Scientist: The target is an XRE family transcriptional regulator: MKFATWLRRKRESLSYTQAFVAKNLGVTRQAIVRWENANTRPNYEMLLRLLDFYGCSNDEILEFLNTIRI

The starting nanobody, numbered sequentially along its chain, is: QVQLQESGGGLVQAGGSLRLSCAASGGDDRLLLMAWFRQAPGKAREFAAGIHVGSGRTDYEDSVKGRFTISRDNAKNTMYLQMNSLKPEDTAVYYCAAPTVGRFMRLSDEDTYNYWGKGTQVTVSS

Folding the sequences together gives this model.
Amino acid sequence: MKFATWLRRKRESLSYTQAFVAKNLGVTRQAIVRWENANTRPNYEMLLRLLDFYGCSNDEILEFLNTIRI
Amino acid sequence: QVQLQESGGGLVQAGGSLRLSCAASGGDDRLLLMAWFRQAPGKAREFAAGIHVGSGRTDYEDSVKGRFTISRDNAKNTMYLQMNSLKPEDTAVYYCAAPTVGRFMRLSDEDTYNYWGKGTQVTVSS
């Protein structure tokens, strides 16, 4: 829930479409949809690629991780 | 295919300034990163500065921090490197670089980039 909302908001803040992100990561658009709807989660390797693709700083990555910590 | 054209190089006295430009053209895909690398005579090519186009995040090699500023004009699809307080050690060929899609997107990693300009010579005299 929280990670999915964060991913969607980050993508939207960059004005990236789901299709654009999917093309660049080599995944289907449906994979992005499922991550952003909390239906599935990316594995840690894919998550790191996604965060790099979004240009996240180290501080932003820490903020993300703290947001999803239970 | 993306084509990159550098300009703005030249000869300058130590302590002086230059502004490099890199115009990007061609290609169907939106550029995600752009960077400057430099190669001094007899040395390996090294990262100088880079910018993540979407977020505006920048990164700099330690020896140029505070002296060089990378920026981008999205409307012109052109990247700039403002080089101030130039030193003889900054003498190098400066290359503009851009990545292919689908790769790991690390600004300072030379392997991120597969499109390269021809380079522009910067020479800083004592």

Colleague: Every structure and every shift in binding here comes from computation, not measurement.

Scientist: What does R106Q do? The binder's Arg106, in CDR3, lies against the target's Asp52 and forms a salt bridge with it.

Colleague: The variant is predicted to bind more weakly, and it has no reliable placement on the target. Glutamine can hydrogen-bond but has no charge, so it is probably a poorer partner for the aspartate.

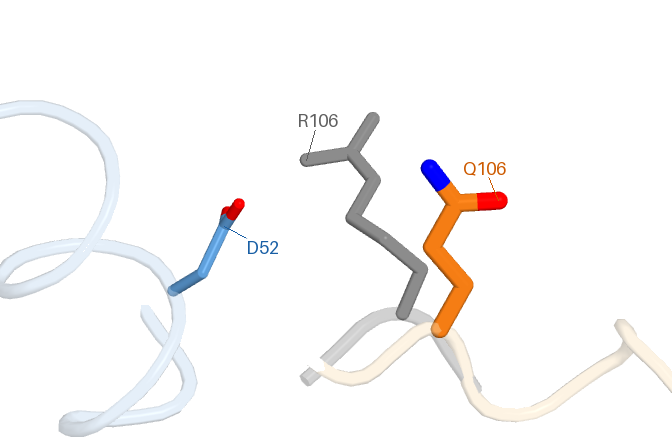
R106Q beside target Asp52, with the old side chain gray, the new one orange and the target blue. Throughout, dashed lines are the polar contacts of just the one model drawn; the description keeps to bonds found in a majority of the models.

Scientist: In CDR1, Arg30 rests on the target's Tyr16 and Phe20. What about R30P?

Colleague: Predicted binding is about the same, so the parent sequence stays. Proline keeps the Phe20 contact and gives up Tyr16, which suggests that a small nonpolar surface suffices here.

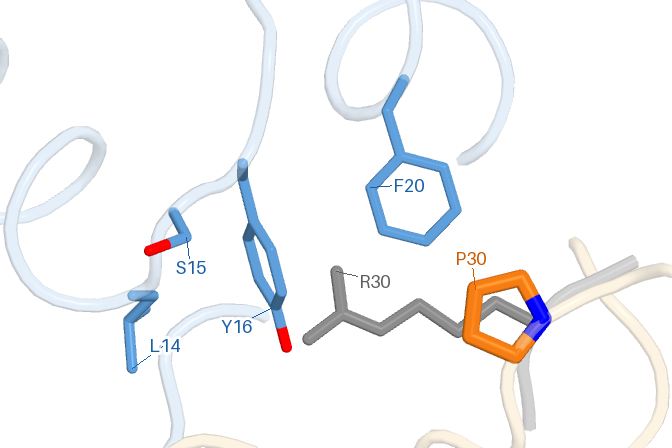
R30P with target Leu14, Ser15, Tyr16 and Phe20.

Scientist: Arg57, in CDR2, hydrogen-bonds to the backbone of target Cys56 and touches the adjacent Ser57. How does R57L fare?

Colleague: It is predicted to bind more weakly, with an uncertain position on the target. A leucine side chain cannot donate that hydrogen bond, which may explain the loss.

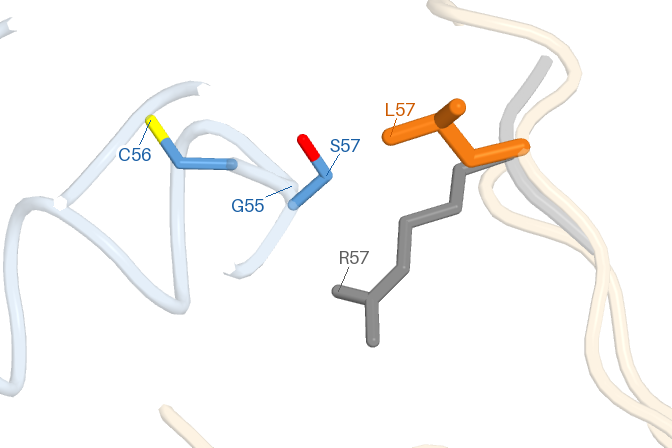
R57L overlaid on the parent pose, near target Gly55, Cys56 and Ser57.

Scientist: And D29Y with L32D? In CDR1, Asp29 forms a salt bridge with target Lys23, while Leu32 sits against target Phe20 and Phe53.

Colleague: This pair is predicted to bind more weakly, and no dependable arrangement emerges. It removes a charge pair and puts a carboxylate beside two aromatic rings, where shedding water is costly. Either could be responsible.

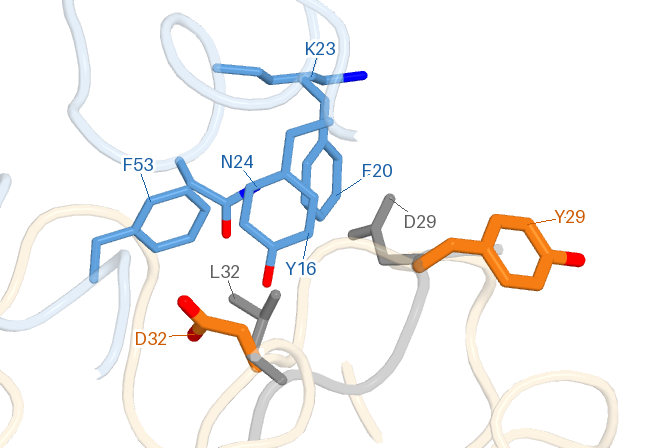
D29Y and L32D with target Phe20, Lys23 and Phe53.

Scientist: Suppose R57V comes with F104D. Arg57 has its bond to the target backbone, and Phe104, in CDR3, leans on target Arg49.

Colleague: The prediction is weaker binding, with contacts too uncertain to describe. Aspartate might seem a natural partner for arginine, but it sacrifices the ring's broad surface, and valine cannot make Arg57's hydrogen bond. Their effects can't be separated.

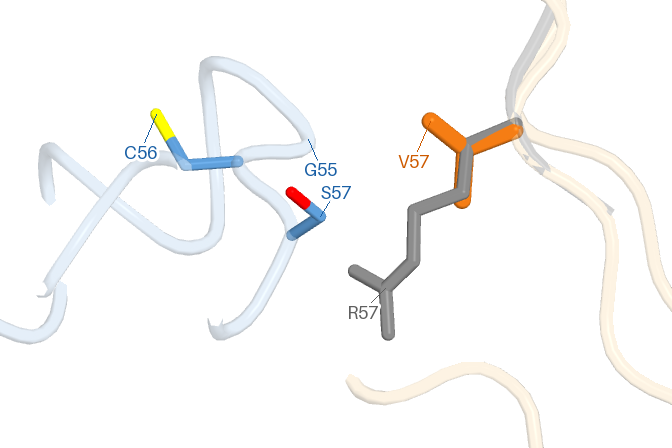
R57V overlaid on the parent pose, beside target Gly55, Cys56 and Ser57.

Scientist: Ser55, in CDR2, only grazes the target's Leu14, Tyr54 and Gly55. What happens with S55G?

Colleague: That variant is predicted to bind more weakly and lacks a well-defined pose. Such faint contacts don't explain the result, though an extra glycine may leave the loop too flexible.

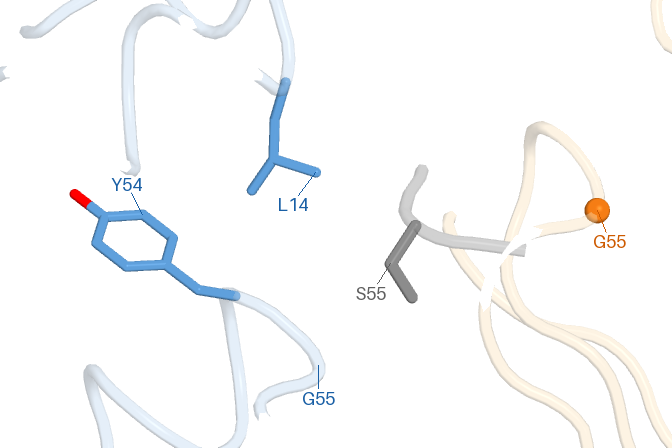
S55G superimposed on the parent pose, with target Leu14, Tyr54 and Gly55.

Scientist: What of V101G and R106F together in CDR3? Val101 brushes target Asn24, and Arg106 pairs with target Asp52.

Colleague: The nanobody is predicted to bind more weakly, and where it sits is unclear. Losing the arginine's charge is a plausible cause, as with R106Q, but the glycine could also loosen the loop.

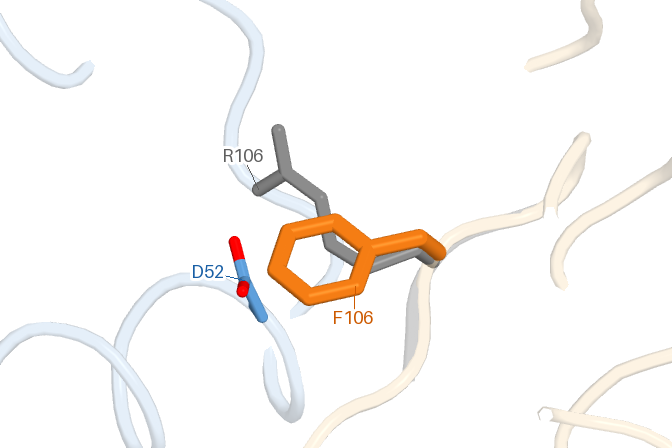
R106F superimposed on the parent pose, next to target Asp52.

Scientist: How about L32A alone, shortening the side chain that meets target Phe20 and Phe53?

Colleague: Predicted binding hardly changes, and the starting design remains the parent sequence. Alanine reaches only Phe53. Elsewhere, the binder's Arg57 gains contact with target Gly55, and its Arg106 loses the salt bridge. Leucine's full bulk seems unnecessary, and that bridge may not be all that Arg106 contributes.

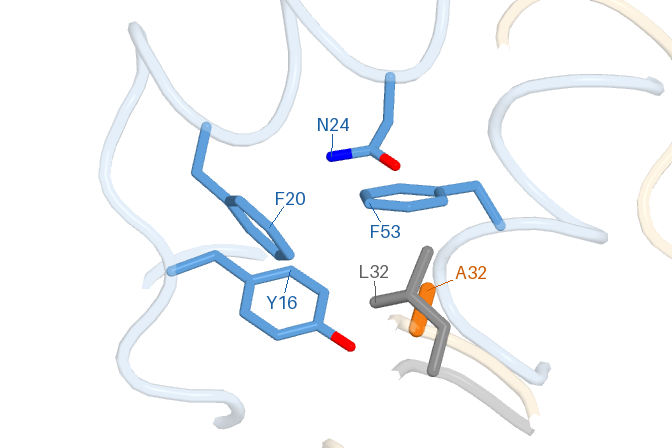
L32A among target Tyr16, Phe20, Asn24 and Phe53.

Scientist: And L32V, facing those same two phenylalanines?

Colleague: This variant is predicted to bind more tightly and becomes the parent sequence. Valine touches both rings. The binder's Asp29 also settles against target Lys23, and its Arg30 gains a hydrogen bond to the backbone of target Ser15. A compact, branched side chain may preserve the hydrophobic contact while letting CDR1 seat better.

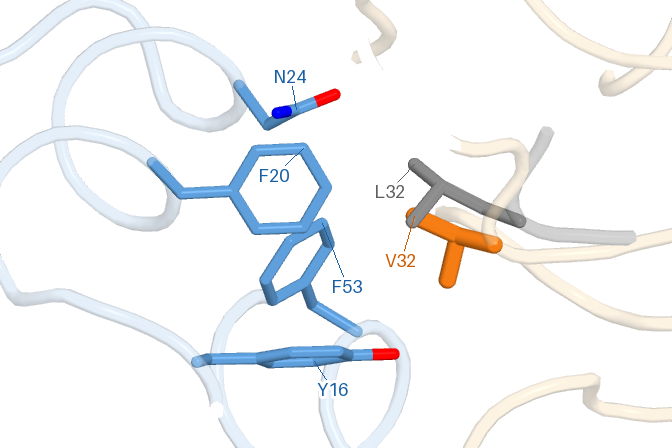
L32V among target Tyr16, Phe20, Asn24 and Phe53.

Scientist: With Val32 in place, what does P99L do? Pro99, in CDR3, has no lasting contact with the target.

Colleague: It is predicted to bind more weakly. Leucine just skims target Asn24, but other contacts shift. The binder's Ser55 gains contact and a hydrogen bond with the backbone of target Gly55, and its Arg57 forms a salt bridge with target Asp52. Meanwhile binder Asp29 loses its hold on Lys23, and binder His52 loses its bond to Gly55. Proline may therefore maintain a loop shape that positions the rest.

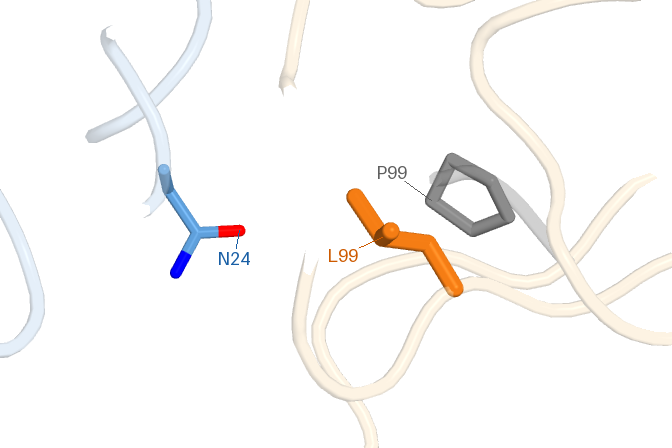
P99L near target Asn24.

Scientist: Consider D29F with H52R. Asp29 now touches target Phe20 as well as Lys23. His52, in CDR2, hydrogen-bonds to the target backbone at Phe53 and Gly55 and nestles against Tyr54 and Gly55.

Colleague: That combination is predicted to bind much more weakly, with no trustworthy pose. Arginine is probably too long to reproduce histidine's bonding geometry, although the salt bridge at position 29 disappears too.

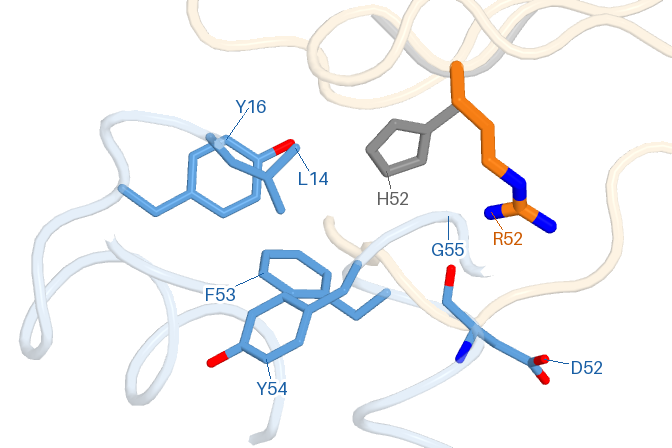
H52R overlaid on the parent pose, with target Phe53, Tyr54 and Gly55.

Scientist: Gly54, in CDR2, makes only glancing contact with target Leu14 and Tyr16. What follows from G54L?

Colleague: Much weaker binding is predicted, and the nanobody can't be placed with confidence. The contacts offer no clear reason. Leucine's branched shape may fit poorly here, despite the hydrophobic neighbors.

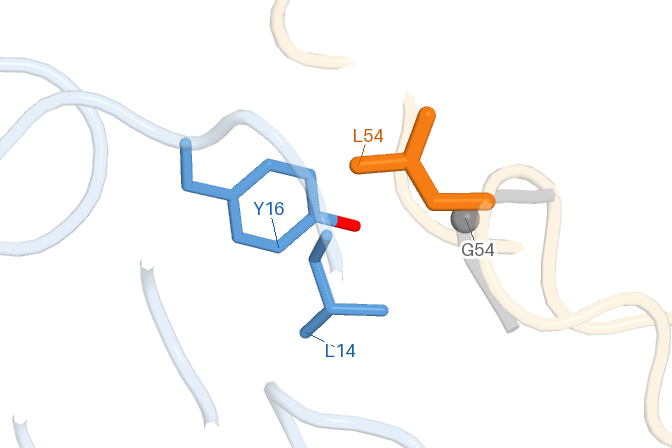
G54L laid over the parent pose, beside target Leu14 and Tyr16.

Scientist: What if that glycine takes G54A, while D29K replaces the aspartate that meets target Phe20 and Lys23?

Colleague: The variant is predicted to bind about as tightly as the parent sequence, and neither replacement is kept. Ala54 rests on Leu14 and Tyr16, while Lys29 finds no steady partner. A gain at one site may offset a loss at the other, or both may matter little.

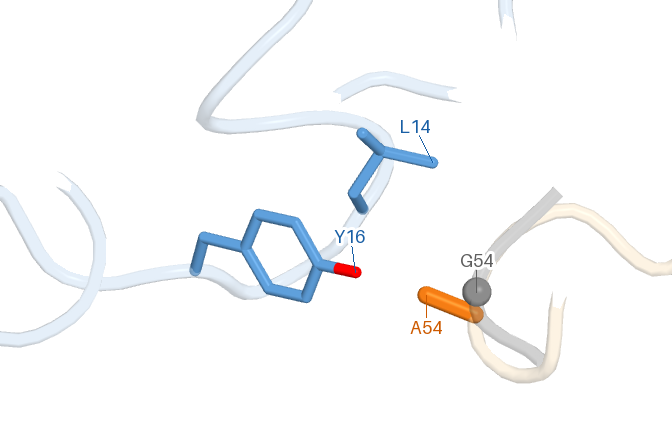
G54A with target Leu14 and Tyr16.

Scientist: How does D29L fare with S55Q? That changes the partner of target Lys23 and the serine lying lightly on target Leu14, Tyr54 and Gly55.

Colleague: It is predicted to bind much more weakly, and its interface is unresolved. Leucine cannot form the salt bridge, and glutamine may be too large for the serine's place, but neither can be singled out.

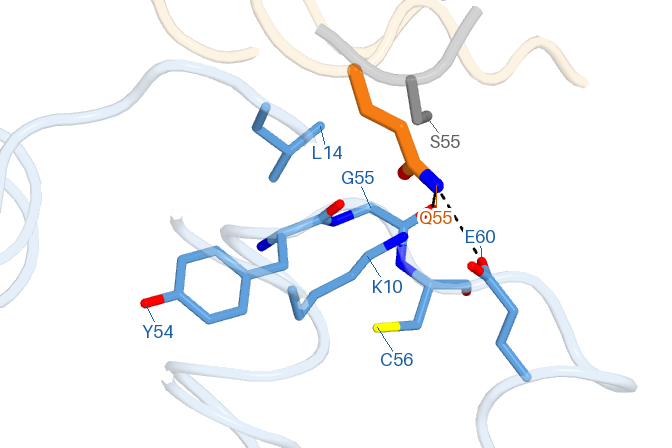
S55Q with nearby target residues, including Leu14, Tyr54 and Gly55.

Scientist: Asp28, in CDR1, has no persistent target contact. Does D28E change anything?

Colleague: Predicted binding is essentially unchanged, so the parent sequence stands. Glutamate keeps the charge and, despite its extra reach, makes no stable contact either.

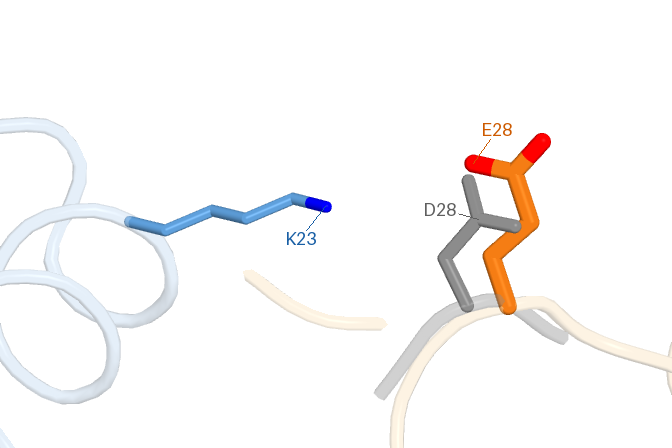
D28E with target Lys23.

Scientist: What about R30P together with F104Y? Arg30 bonds to the backbone of target Ser15 and touches Tyr16 and Phe20. Phe104 lies against target Leu48 and Arg49.

Colleague: The variant is predicted to bind more tightly, and both replacements join Val32 in the parent sequence. Pro30 touches only Phe20. Tyr104 stays on Arg49 and adds a hydrogen bond to target Glu45. The new hydroxyl is a tempting explanation, since R30P alone is neutral in the starting design. But that design has Leu32, so proline could contribute here.

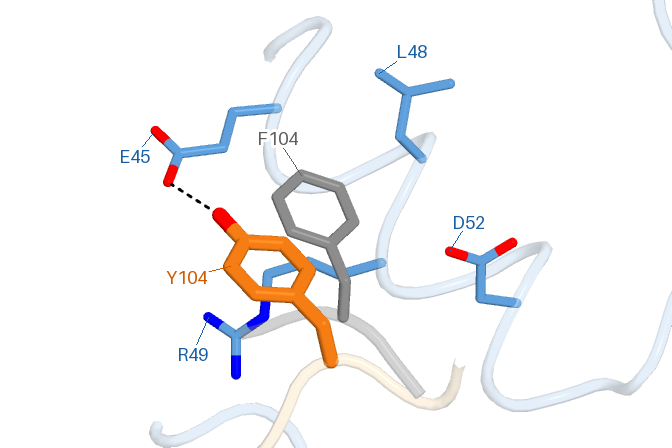
F104Y with target Glu45, Leu48, Arg49 and Asp52.

Scientist: In this parent sequence, Val32 still meets target Phe20 and Phe53. What does going back with V32L do?

Colleague: The reversal is predicted to bind much more weakly. Leucine touches both rings, yet the binder's Asp29 loses contact with Phe20. The longer side chain may push the neighboring part of CDR1 away, which would mean that fit matters even when a residue's own partners stay the same.

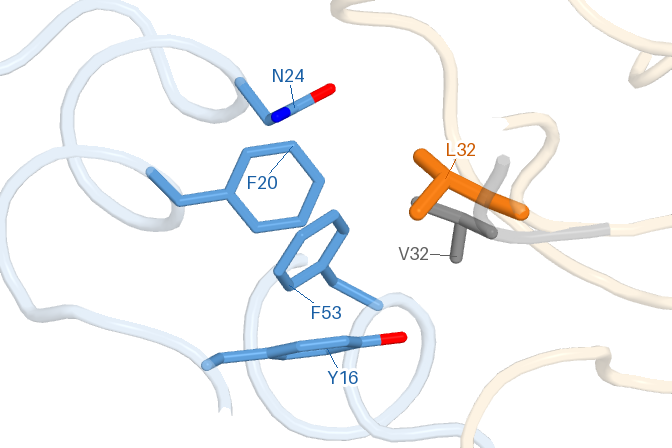
V32L among target Tyr16, Phe20, Asn24 and Phe53.

Scientist: And H52Y with V101G? His52 bonds to the target backbone at Phe53 and Gly55, and Val101 now rests against target Asn24.

Colleague: Together they are predicted to bind much more weakly, leaving no convincing arrangement. Tyrosine probably cannot match histidine's hydrogen bonds, and glycine removes valine's contact surface. Either loss could dominate.

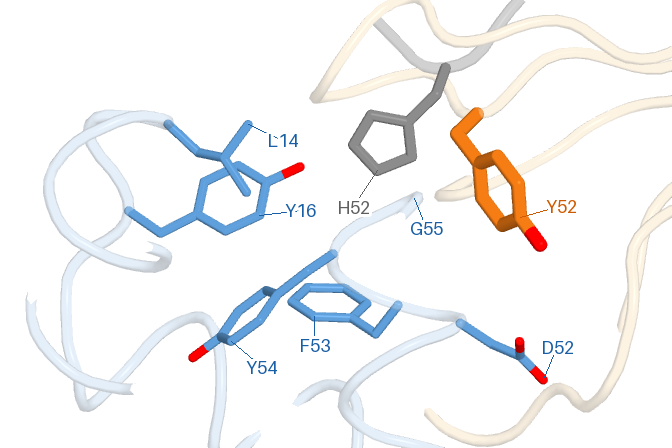
H52Y with nearby target residues, including Phe53, Tyr54 and Gly55.

Scientist: What does G54R do, at the glycine that just reaches target Leu14 and Tyr16?

Colleague: This variant is predicted to bind more tightly, and the replacement is kept. Arg54 lies along Leu14 and Tyr16 and hydrogen-bonds to target Ser15 and the Leu14 backbone. In CDR3, Val101 gains contact with target Phe20, Gly102 loses a backbone-to-backbone bond with target Asn24, and Met105 leaves target Asp52. Unlike leucine, arginine has a flexible, unbranched stem and a polar tip, which may let it cross the hydrophobic patch and reach bonding partners.

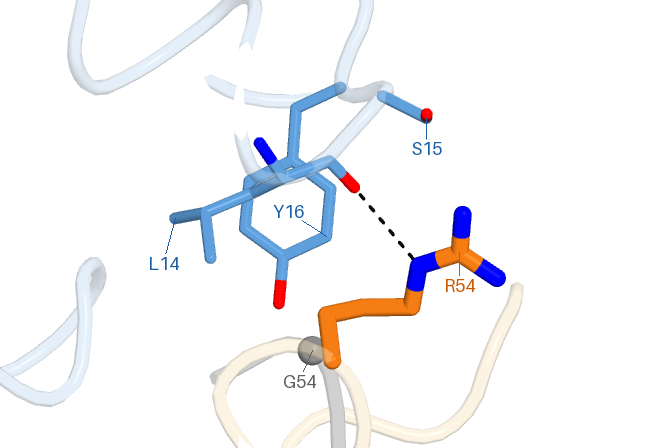
G54R with target Leu14, Ser15 and Tyr16.

Scientist: Which design comes out best overall?

Colleague: The one carrying R30P, L32V, G54R and F104Y, which is predicted to bind much more tightly than the start and has a confidently modelled interface: QVQLQESGGGLVQAGGSLRLSCAASGGDDPLVLMAWFRQAPGKAREFAAGIHVRSGRTDYEDSVKGRFTISRDNAKNTMYLQMNSLKPEDTAVYYCAAPTVGRYMRLSDEDTYNYWGKGTQVTVSS

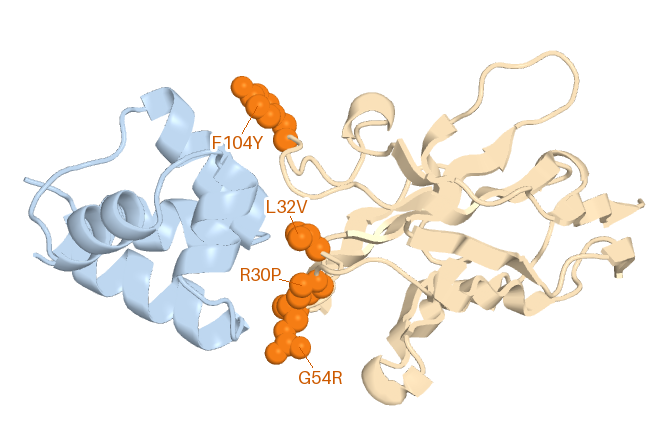
The whole final complex, with the target pale blue, the binder pale orange and the side chains that differ from the start as orange spheres.

Scientist: So what does this target want from a binder?

Colleague: The predictions favor compact nonpolar side chains against its Phe20 and Phe53, most clearly valine at binder position 32, supported by Pro30, Val101 and Met105. They also favor CDR2 side chains that hydrogen-bond to exposed target backbone: Arg54 at Leu14, Arg57 at Cys56, and His52 at Phe53 and Gly55. Opposite charges pair binder Arg106 with target Asp52, and binder Asp29 with target Lys23. An aromatic ring at position 104 suits target Arg49, though tyrosine's bond to Glu45 is not among the final design's contacts. The evidence for positions 29, 52, 101 and 104 is less direct, because they change only alongside other replacements.

The predictions argue against leucine at binder positions 32, 54 and 57, and against giving up Arg106. They also favor keeping Ser55 and Pro99, which have little or no contact with the target but may hold the loops in shape.